# Reading an Interface: A Nanobody on the L7/L12 C-Terminal Domain

Our target is the C-terminal domain of ribosomal protein L7/L12 from Sphingobacteriaceae, part of the stalk that helps recruit translation factors to the ribosome.

Target sequence: MKKIRFTGWKKGVNKIEFIQLLHHNAGISLKEAKQIKDRIVDGEIVEINAKKEAAEYIINQSSNCGFQGEMIEE

The binder is a nanobody, numbered sequentially along the chain shown rather than by an antibody scheme.

Starting binder sequence: QVQLVESGGGLVQSGDSLRLSCTASGRTFGILATGWYRQAPGKRRELVADIWSTGSTYYADSVKGRFTISRDNTKDTVYLQMNSLKPEDTAVYYCNAFDIDAEEEYWGKGTQVTVSS

Backbone model:
Amino acid sequence: MKKIRFTGWKKGVNKIEFIQLLHHNAGISLKEAKQIKDRIVDGEIVEINAKKEAAEYIINQSSNCGFQGEMIEE
Amino acid sequence: QVQLVESGGGLVQSGDSLRLSCTASGRTFGILATGWYRQAPGKRRELVADIWSTGSTYYADSVKGRFTISRDNTKDTVYLQMNSLKPEDTAVYYCNAFDIDAEEEYWGKGTQVTVSS
């Protein structure tokens, strides 16, 4: 398992695409994914766990959605 | 409030097809995604497929190419066409819907699918 830290977002992002990304790739419920998106948009630093391969994909695709994320070491 | 009613389950032989239906009633305007989960005895519930208000679809790897999810908006109904069924597909299939505005998940009571070899 790896940890992803989301540190910010840009105006004009695709928020729905980000919710889909989390739901389908991190195994997070839709409700949780929406809540994570809301917290990031509100300025919180949010961390989630995912398998290594999923984490790499999530970080890459979150940038395309306008969300800033980085993999962090435990 | 949204209520989900599944139908179409049953006992079939390996290689057969089934179509599951999930009809939603109530306040359906905020539903972002509707999907199918399944749970076999002793296993965790797993996402099988979903369809989003945008038209986007997702399939678990174990069902890709065999299952097709679709929606009829005039009937508030989502279908799961299950082709080339295998004994491993045996499970209770649950319809799930998420209302993004209400932040609520809704679950059907499930429909049994049993595939004999």

Every structure here is computed, and so is every verdict that a mutation raises, lowers or preserves binding; nothing has been measured.

The site on the target is mostly helical. Ile16, Ile19, Gln20, His23 and His24 offer a greasy patch edged with polar groups. Past the loop residue Ser29 come Leu30, Lys31, Lys34 and Asp38, where positive charge dominates.

The starting binder meets this with three regions. In CDR1, Leu32 rests on Ile16. In CDR2, Trp52 spreads over Ile16, Ile19, Gln20, His24 and Leu30, while Asp50 hydrogen-bonds to His24, Ser56 hydrogen-bonds to Gln20, and Tyr58 lies against His24. In CDR3, Phe98 covers Leu30, Lys31 and Lys34, Ile100 touches Lys34, and Glu103 forms a salt bridge with Lys34. Framework residue Leu47 adds a contact with His23.

## 1. Phe98→Trp

The first mutant changes one CDR3 residue, Phe98→Trp. The mutation is predicted to leave the binder's hold on the target looser than in the starting design, which remains the running best. Phe98 sits against the target's Leu30, Lys31 and Lys34. For the tryptophan, the model settles on no reliable placement. Both side chains are aromatic, so size is the likelier problem: the larger ring system may not fit where phenylalanine does.

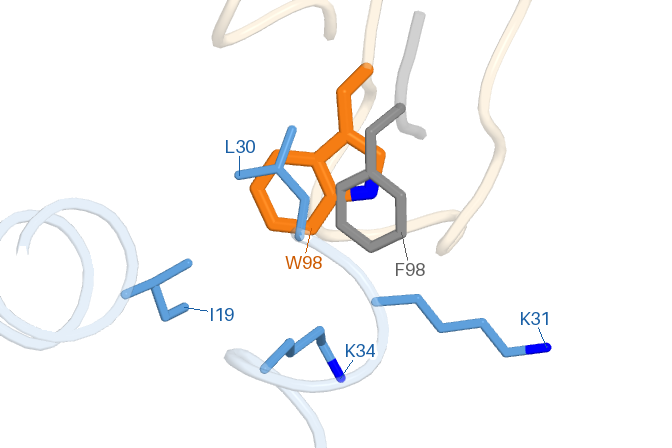
Close-up of Phe98→Trp, with the old side chain in gray, the new one in orange and the target's Ile19, Leu30, Lys31 and Lys34 in blue. Throughout, dashed lines are the polar contacts of just the one model drawn; the discussion ignores those that don't recur across predictions.

## 2. Glu105→His

Next, late in CDR3, comes Glu105→His. With this mutation, binding comes out about equal to the running best in the prediction, and the running best stays. Glu105 has only a glancing contact with the target's Ser29 and Leu30. His105 lies more firmly against Leu30, but Phe98 loses its contact with Lys34. The gain and the loss may roughly cancel.

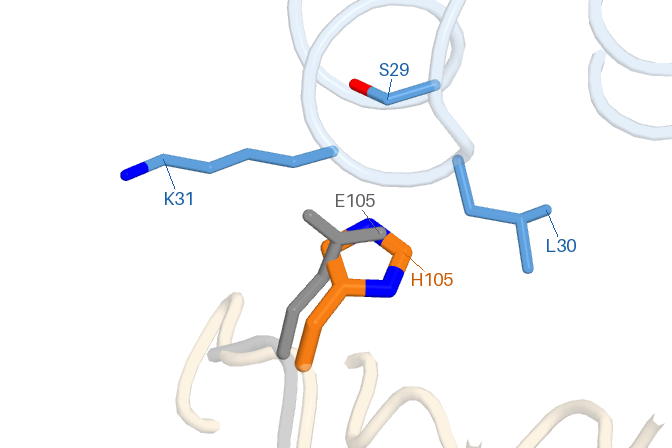
Close-up of Glu105→His, with the target's Ser29, Leu30 and Lys31.

## 3. Ser56→Asp

This mutant carries Ser56→Asp in CDR2. A note on this mutation: it is predicted to improve affinity for the target, and the mutant becomes the running best. Ser56 hydrogen-bonds to the target's Gln20, and so does Asp56. The listed contact is the same before and after, so the contacts don't explain the gain. What changes is that the binder now presents a negative charge here.

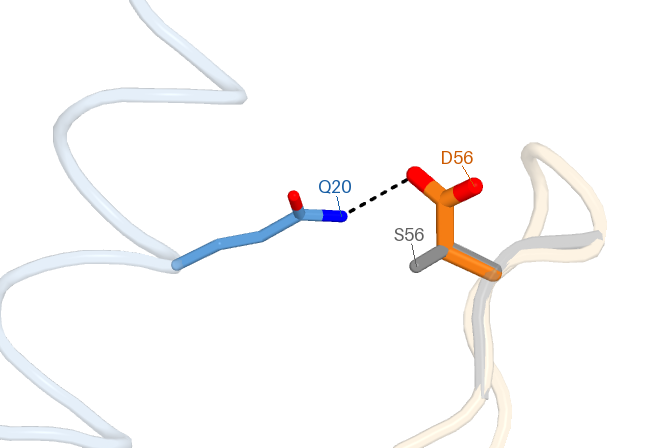
Close-up of Ser56→Asp beside the target's Gln20.

## 4. Asp56→Asn

We stay at the same position, now with Asp56→Asn. Predicted affinity after the mutation stands below that of the running best, so Asp56 is kept. Asparagine is nearly the same size as aspartate but carries no charge. In the model it only brushes Gln20, and the hydrogen bond is gone. Glu103 also loses a hydrogen bond to Gln35, though Trp52 gains one to His24. The weaker grip on Gln20 is a plausible reason for the drop.

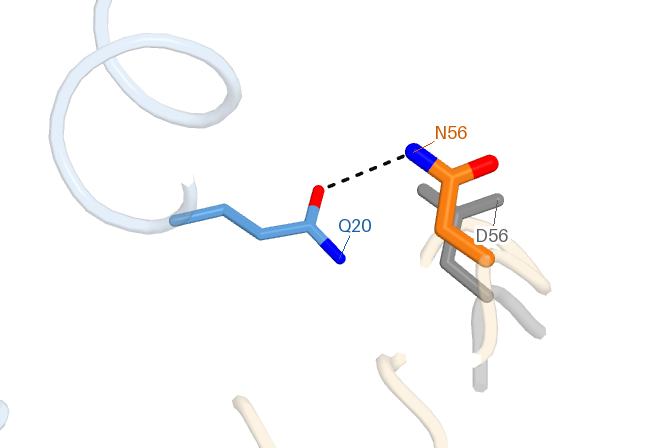
Close-up of Asp56→Asn beside the target's Gln20.

## 5. Asp50→Glu

Now the other CDR2 acid, with Asp50→Glu. Binding to the target under this mutation is predicted to be improved, and the mutant becomes the running best. Asp50 hydrogen-bonds to His24 alone; Glu50 hydrogen-bonds to both His23 and His24. The likely reason is length, since glutamate keeps the charge and reaches further. The gain comes even though Trp52 loses its contact with Ile19 and Asp56 loses its hydrogen bond to Gln20 in this model.

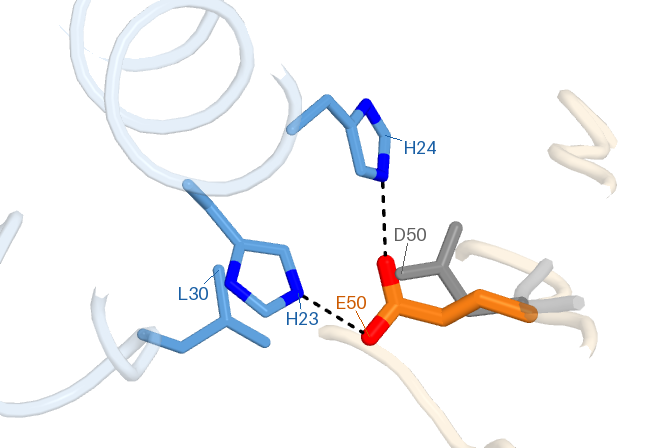
Close-up of Asp50→Glu, with the target's His23, His24 and Leu30.

## 6. Glu50→Asn and Glu103→Tyr

Two mutations arrive together: Glu50→Asn in CDR2 and Glu103→Tyr in CDR3. The pair is predicted to leave the binder's hold much looser than in the running best, which stays. Before the change, Glu50 hydrogen-bonds to His23 and His24, and Glu103 forms the salt bridge with Lys34, with the target's Asp38 uncomfortably near. Neither new residue gets a dependable placement. Removing two negative charges from a site rich in lysine and histidine probably hurts, but the pair can't tell us which loss matters more.

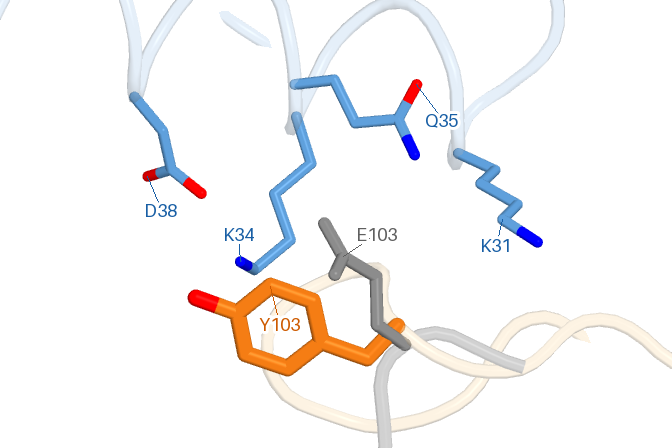
Close-up of Glu103→Tyr, with the variant laid onto the earlier design's pose, near the target's Lys31, Lys34, Gln35 and Asp38.

## 7. Phe29→Ser

This mutant has Phe29→Ser in CDR1. With it, binding comes out about equal to the running best by prediction, and the running best stays. Neither Phe29 nor Ser29 makes a lasting contact with the target, which fits a small effect. Elsewhere, Trp52 loses its contact with Ile16, apparently at little cost.

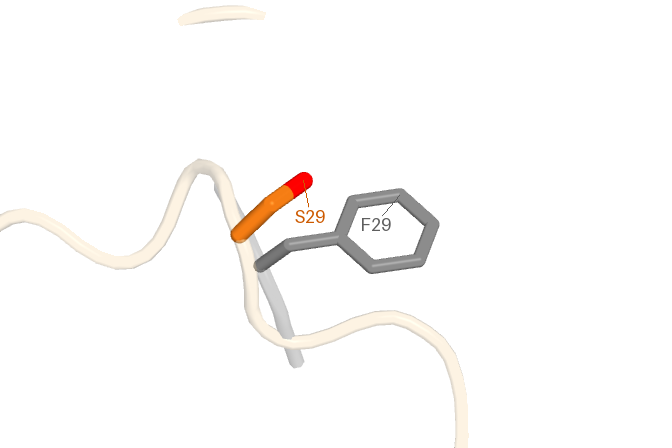
Close-up of Phe29→Ser, where no target residue is close enough to be drawn.

## 8. Thr57→Leu, Ile100→Glu and Glu103→Asp

Here three mutations come at once: Thr57→Leu in CDR2, then Ile100→Glu and Glu103→Asp in CDR3. A note on the trio: it is predicted to improve affinity for the target, and the mutant becomes the running best. Position 57 has no steady target contact either way. Ile100 rests on Lys34, whereas Glu100 only grazes it. Asp103 keeps the salt bridge with Lys34, adds a hydrogen bond from its backbone to Lys31 and another to Gln35, and is no longer crowded by Asp38. Thr54 also gains contact with Ile16, and Asp56 regains its hydrogen bond to Gln20. The richer contacts around Asp103 may contribute, but no single mutation can claim the credit.

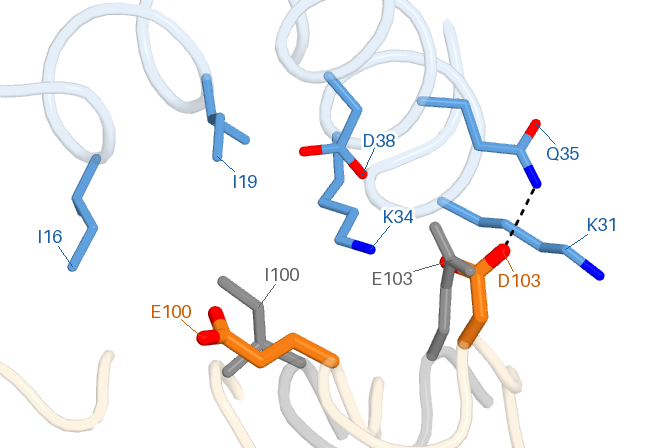
Close-up of Glu103→Asp and Ile100→Glu, with the target's Ile16, Ile19, Lys31, Lys34, Gln35 and Asp38.

## 9. Leu32→Glu

Back in CDR1, we have Leu32→Glu. Predicted affinity after this mutation stands far below that of the running best, which stays. In the running best, Leu32 makes light contact with the target's Ile16 and Leu30. Glu32 finds no trustworthy position in the model. A charged side chain facing two greasy ones is a poor match, and that is the likely reason.

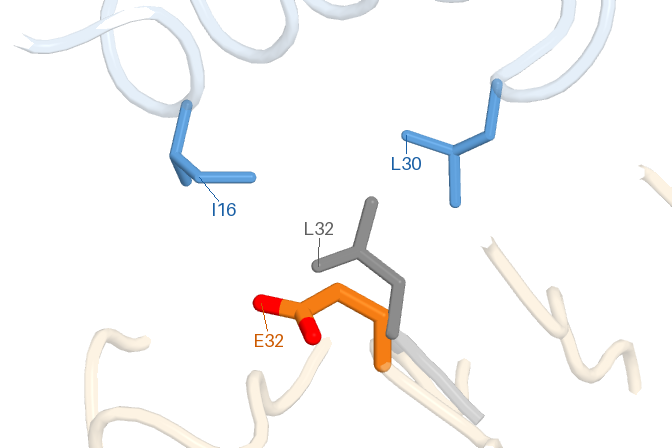
Close-up of Leu32→Glu, with the target's Ile16 and Leu30.

## 10. Ala33→Gly, Thr54→Val and Asp103→Glu

The next trio is Ala33→Gly in CDR1, Thr54→Val in CDR2 and Asp103→Glu in CDR3. Binding to the target under these mutations is predicted to be badly impaired, and the running best stays. Gly33 keeps the faint touch on Leu30 that Ala33 has. Val54 has a lighter contact with Ile16 than Thr54 does, and Trp52 loses Ile16 altogether. Glu103 holds the salt bridge with Lys34 but gives up the hydrogen bonds to Lys31 and Gln35, and again sits close to Asp38. Those losses fit the result, though their shares can't be separated.

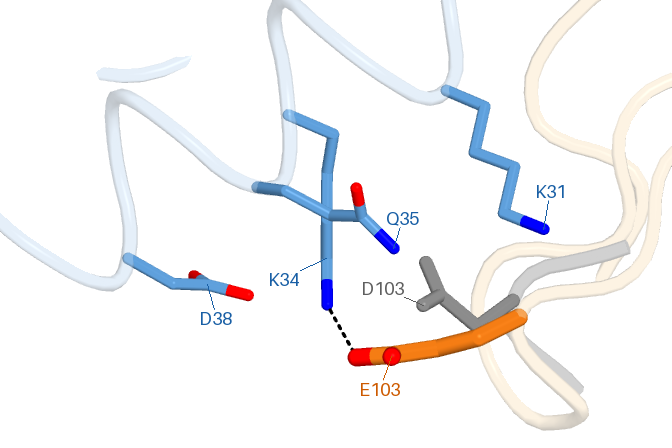
Close-up of Asp103→Glu, with the target's Lys31, Lys34, Gln35 and Asp38.

## 11. Glu50→Asp, Asp56→Ser and Glu105→Tyr

This mutant combines Glu50→Asp and Asp56→Ser in CDR2 with Glu105→Tyr in CDR3. Together they are predicted to leave the binder's hold much looser than in the running best, which stays. Beforehand, Glu50 hydrogen-bonds to His23 and His24, Asp56 to Gln20, and Glu105 lies on Lys31. None of the three replacements is placed with confidence. Two negative charges disappear, one of them beside a lysine, which may be part of the trouble.

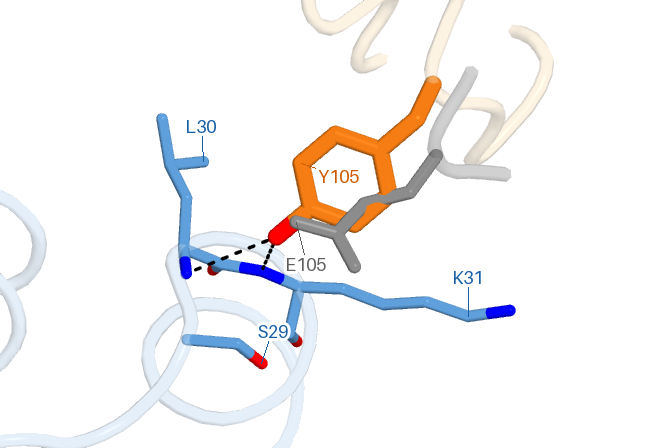
Close-up of Glu105→Tyr, with the target's Ser29, Leu30 and Lys31.

## 12. Asp103→Gln

Now a single mutation, Asp103→Gln. With it, binding comes out far weaker than for the running best in the prediction, and the running best stays. Asp103 has its salt bridge with Lys34 and its hydrogen bonds to Lys31 and Gln35. Gln103 merely skims all three residues, while Glu100 picks up a fuller contact with Lys34. Glutamine is polar but uncharged, so the lost salt bridge is the likely reason.

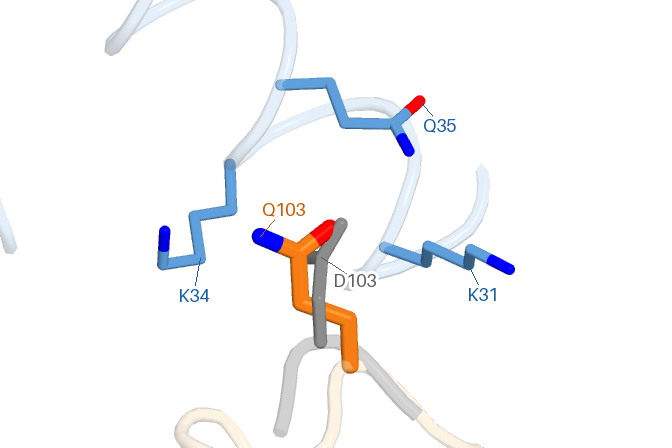
Close-up of Asp103→Gln, with the target's Lys31, Lys34 and Gln35.

## 13. Trp52→Phe, Asp56→Ser and Asp103→Glu

Three mutations again: Trp52→Phe and Asp56→Ser in CDR2, and Asp103→Glu in CDR3. A note on this set: it is predicted to weaken affinity for the target greatly, so the running best stays. Phe52 still covers Gln20, His24 and Leu30 but no longer reaches Ile16. Ser56 keeps the hydrogen bond to Gln20. Glu103 keeps the salt bridge with Lys34, loses its hydrogen bonds to Lys31 and Gln35, and comes close to Asp38. The smaller ring at 52 is one plausible cost among several.

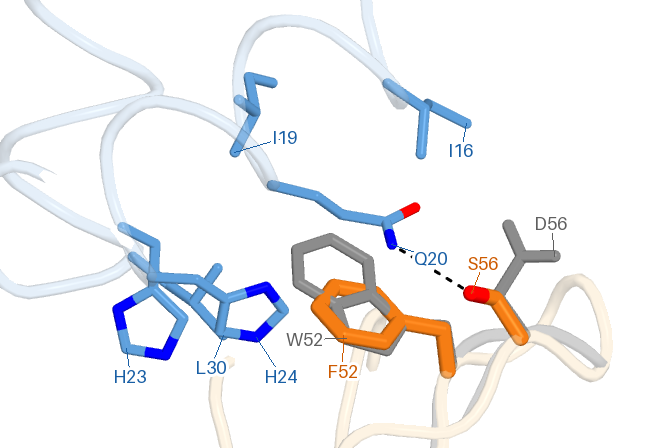
Close-up of Trp52→Phe and Asp56→Ser, with the target's Ile16, Ile19, Gln20, His23, His24 and Leu30.

## 14. Leu32→Ile, Glu50→Asp and Asp103→Tyr

This mutant brings Leu32→Ile, Glu50→Asp and Asp103→Tyr, one in each CDR. Predicted affinity stands far below that of the running best, which stays. The contacts look busy: Ile32 rests on Ile16, Asp50 holds His24 but not His23, and Tyr103 touches Lys31, Lys34 and Gln35, with hydrogen bonds to Gln35 and the backbone of Lys31. Yet the salt bridge with Lys34 is gone, and Asp56 trades its hydrogen bond to Gln20 for an awkward closeness to the target's Glu17. Tyrosine's contacts may not make up for the missing charge.

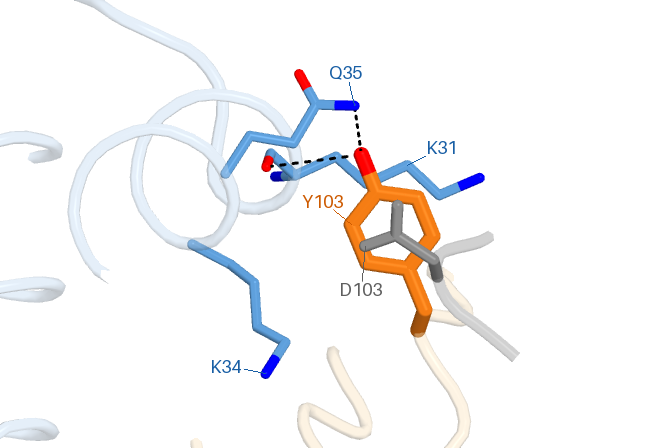
Close-up of Asp103→Tyr, with the target's Lys31, Lys34 and Gln35.

## 15. Phe29→Ser and Ala102→Glu

Phe29→Ser returns, now on a later background and paired with Ala102→Glu in CDR3. Binding to the target under the pair is predicted to be improved, and the mutant becomes the running best. Neither position has a steady target contact, before or after. The one change noted nearby is Asp103 drawing close to Asp38, which should not help. The contacts leave this gain unexplained.

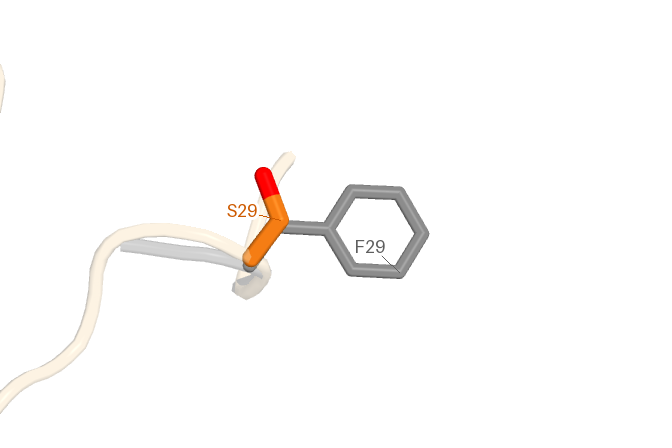
Close-up of Phe29→Ser, where no target residue is close enough to be drawn.

## 16. Glu50→Asp, Trp52→Phe and Asp56→Ser

This mutant makes three changes in CDR2: Glu50→Asp, Trp52→Phe and Asp56→Ser. They are predicted to leave the binder's hold much looser than in the running best. Asp50 still hydrogen-bonds to His23 and His24, and Ser56 to Gln20. Phe52, however, loses Ile16 and Ile19, although Leu32 gains contact with Ile16. The reduced greasy coverage by residue 52 may matter, but it isn't tested alone.

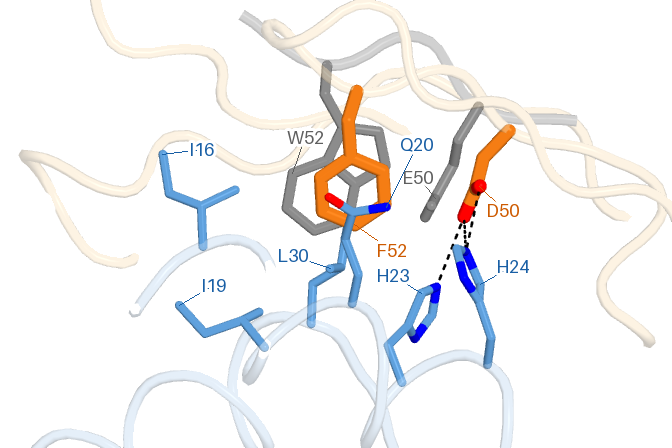
Close-up of Trp52→Phe and Glu50→Asp, with the target's Ile16, Ile19, Gln20, His23, His24 and Leu30.

## The design that stands at the end

The overall best is the mutant from trial 15, predicted to bind far better than the starting design. It carries Phe29→Ser, Asp50→Glu, Ser56→Asp, Thr57→Leu, Ile100→Glu, Ala102→Glu and Glu103→Asp.

Final binder sequence: QVQLVESGGGLVQSGDSLRLSCTASGRTSGILATGWYRQAPGKRRELVAEIWSTGDLYYADSVKGRFTISRDNTKDTVYLQMNSLKPEDTAVYYCNAFDEDEDEEYWGKGTQVTVSS

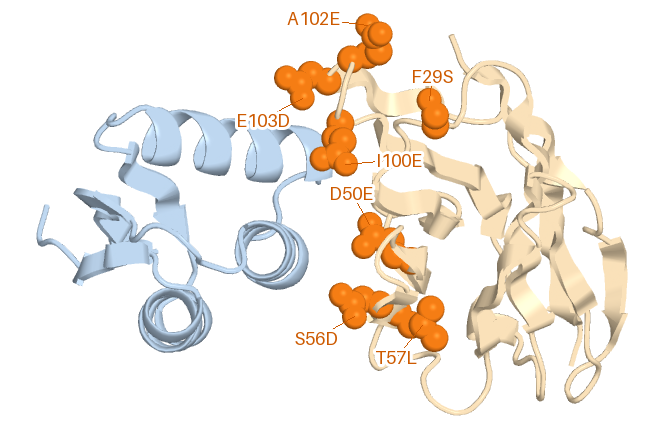
The whole final complex, with the target in pale blue, the binder in pale orange and the side chains that differ from the start as orange spheres.

## What this target wants from a binder

The predictions favor a greasy center ringed by well-placed acids. At 52, tryptophan spans Ile16, Ile19, Gln20, His24 and Leu30; phenylalanine appears only in losing combinations, so its own cost is uncertain. At 98, phenylalanine is favored over the larger tryptophan. Position 32 should stay greasy: glutamate alone does great predicted harm, while isoleucine is tested only in company.

Around that center, negative charge suits the histidines and lysines. At 50, glutamate is favored over aspartate in the direct comparison. At 56, aspartate is favored over both serine and asparagine, though its advantage over serine isn't visible in the contacts. At 103, an acid facing Lys34 looks essential, since glutamine alone is predicted to be far worse. Aspartate looks preferable to glutamate there, but the two are never compared in isolation.

Positions 29, 57 and 102 make no steady contact, so their part in the predicted gains remains open. The main things to avoid are a charge against Ile16 and Leu30, and the loss of the acid beside Lys34. A longer list of contacts is no guarantee either, as Tyr103 and its companions show.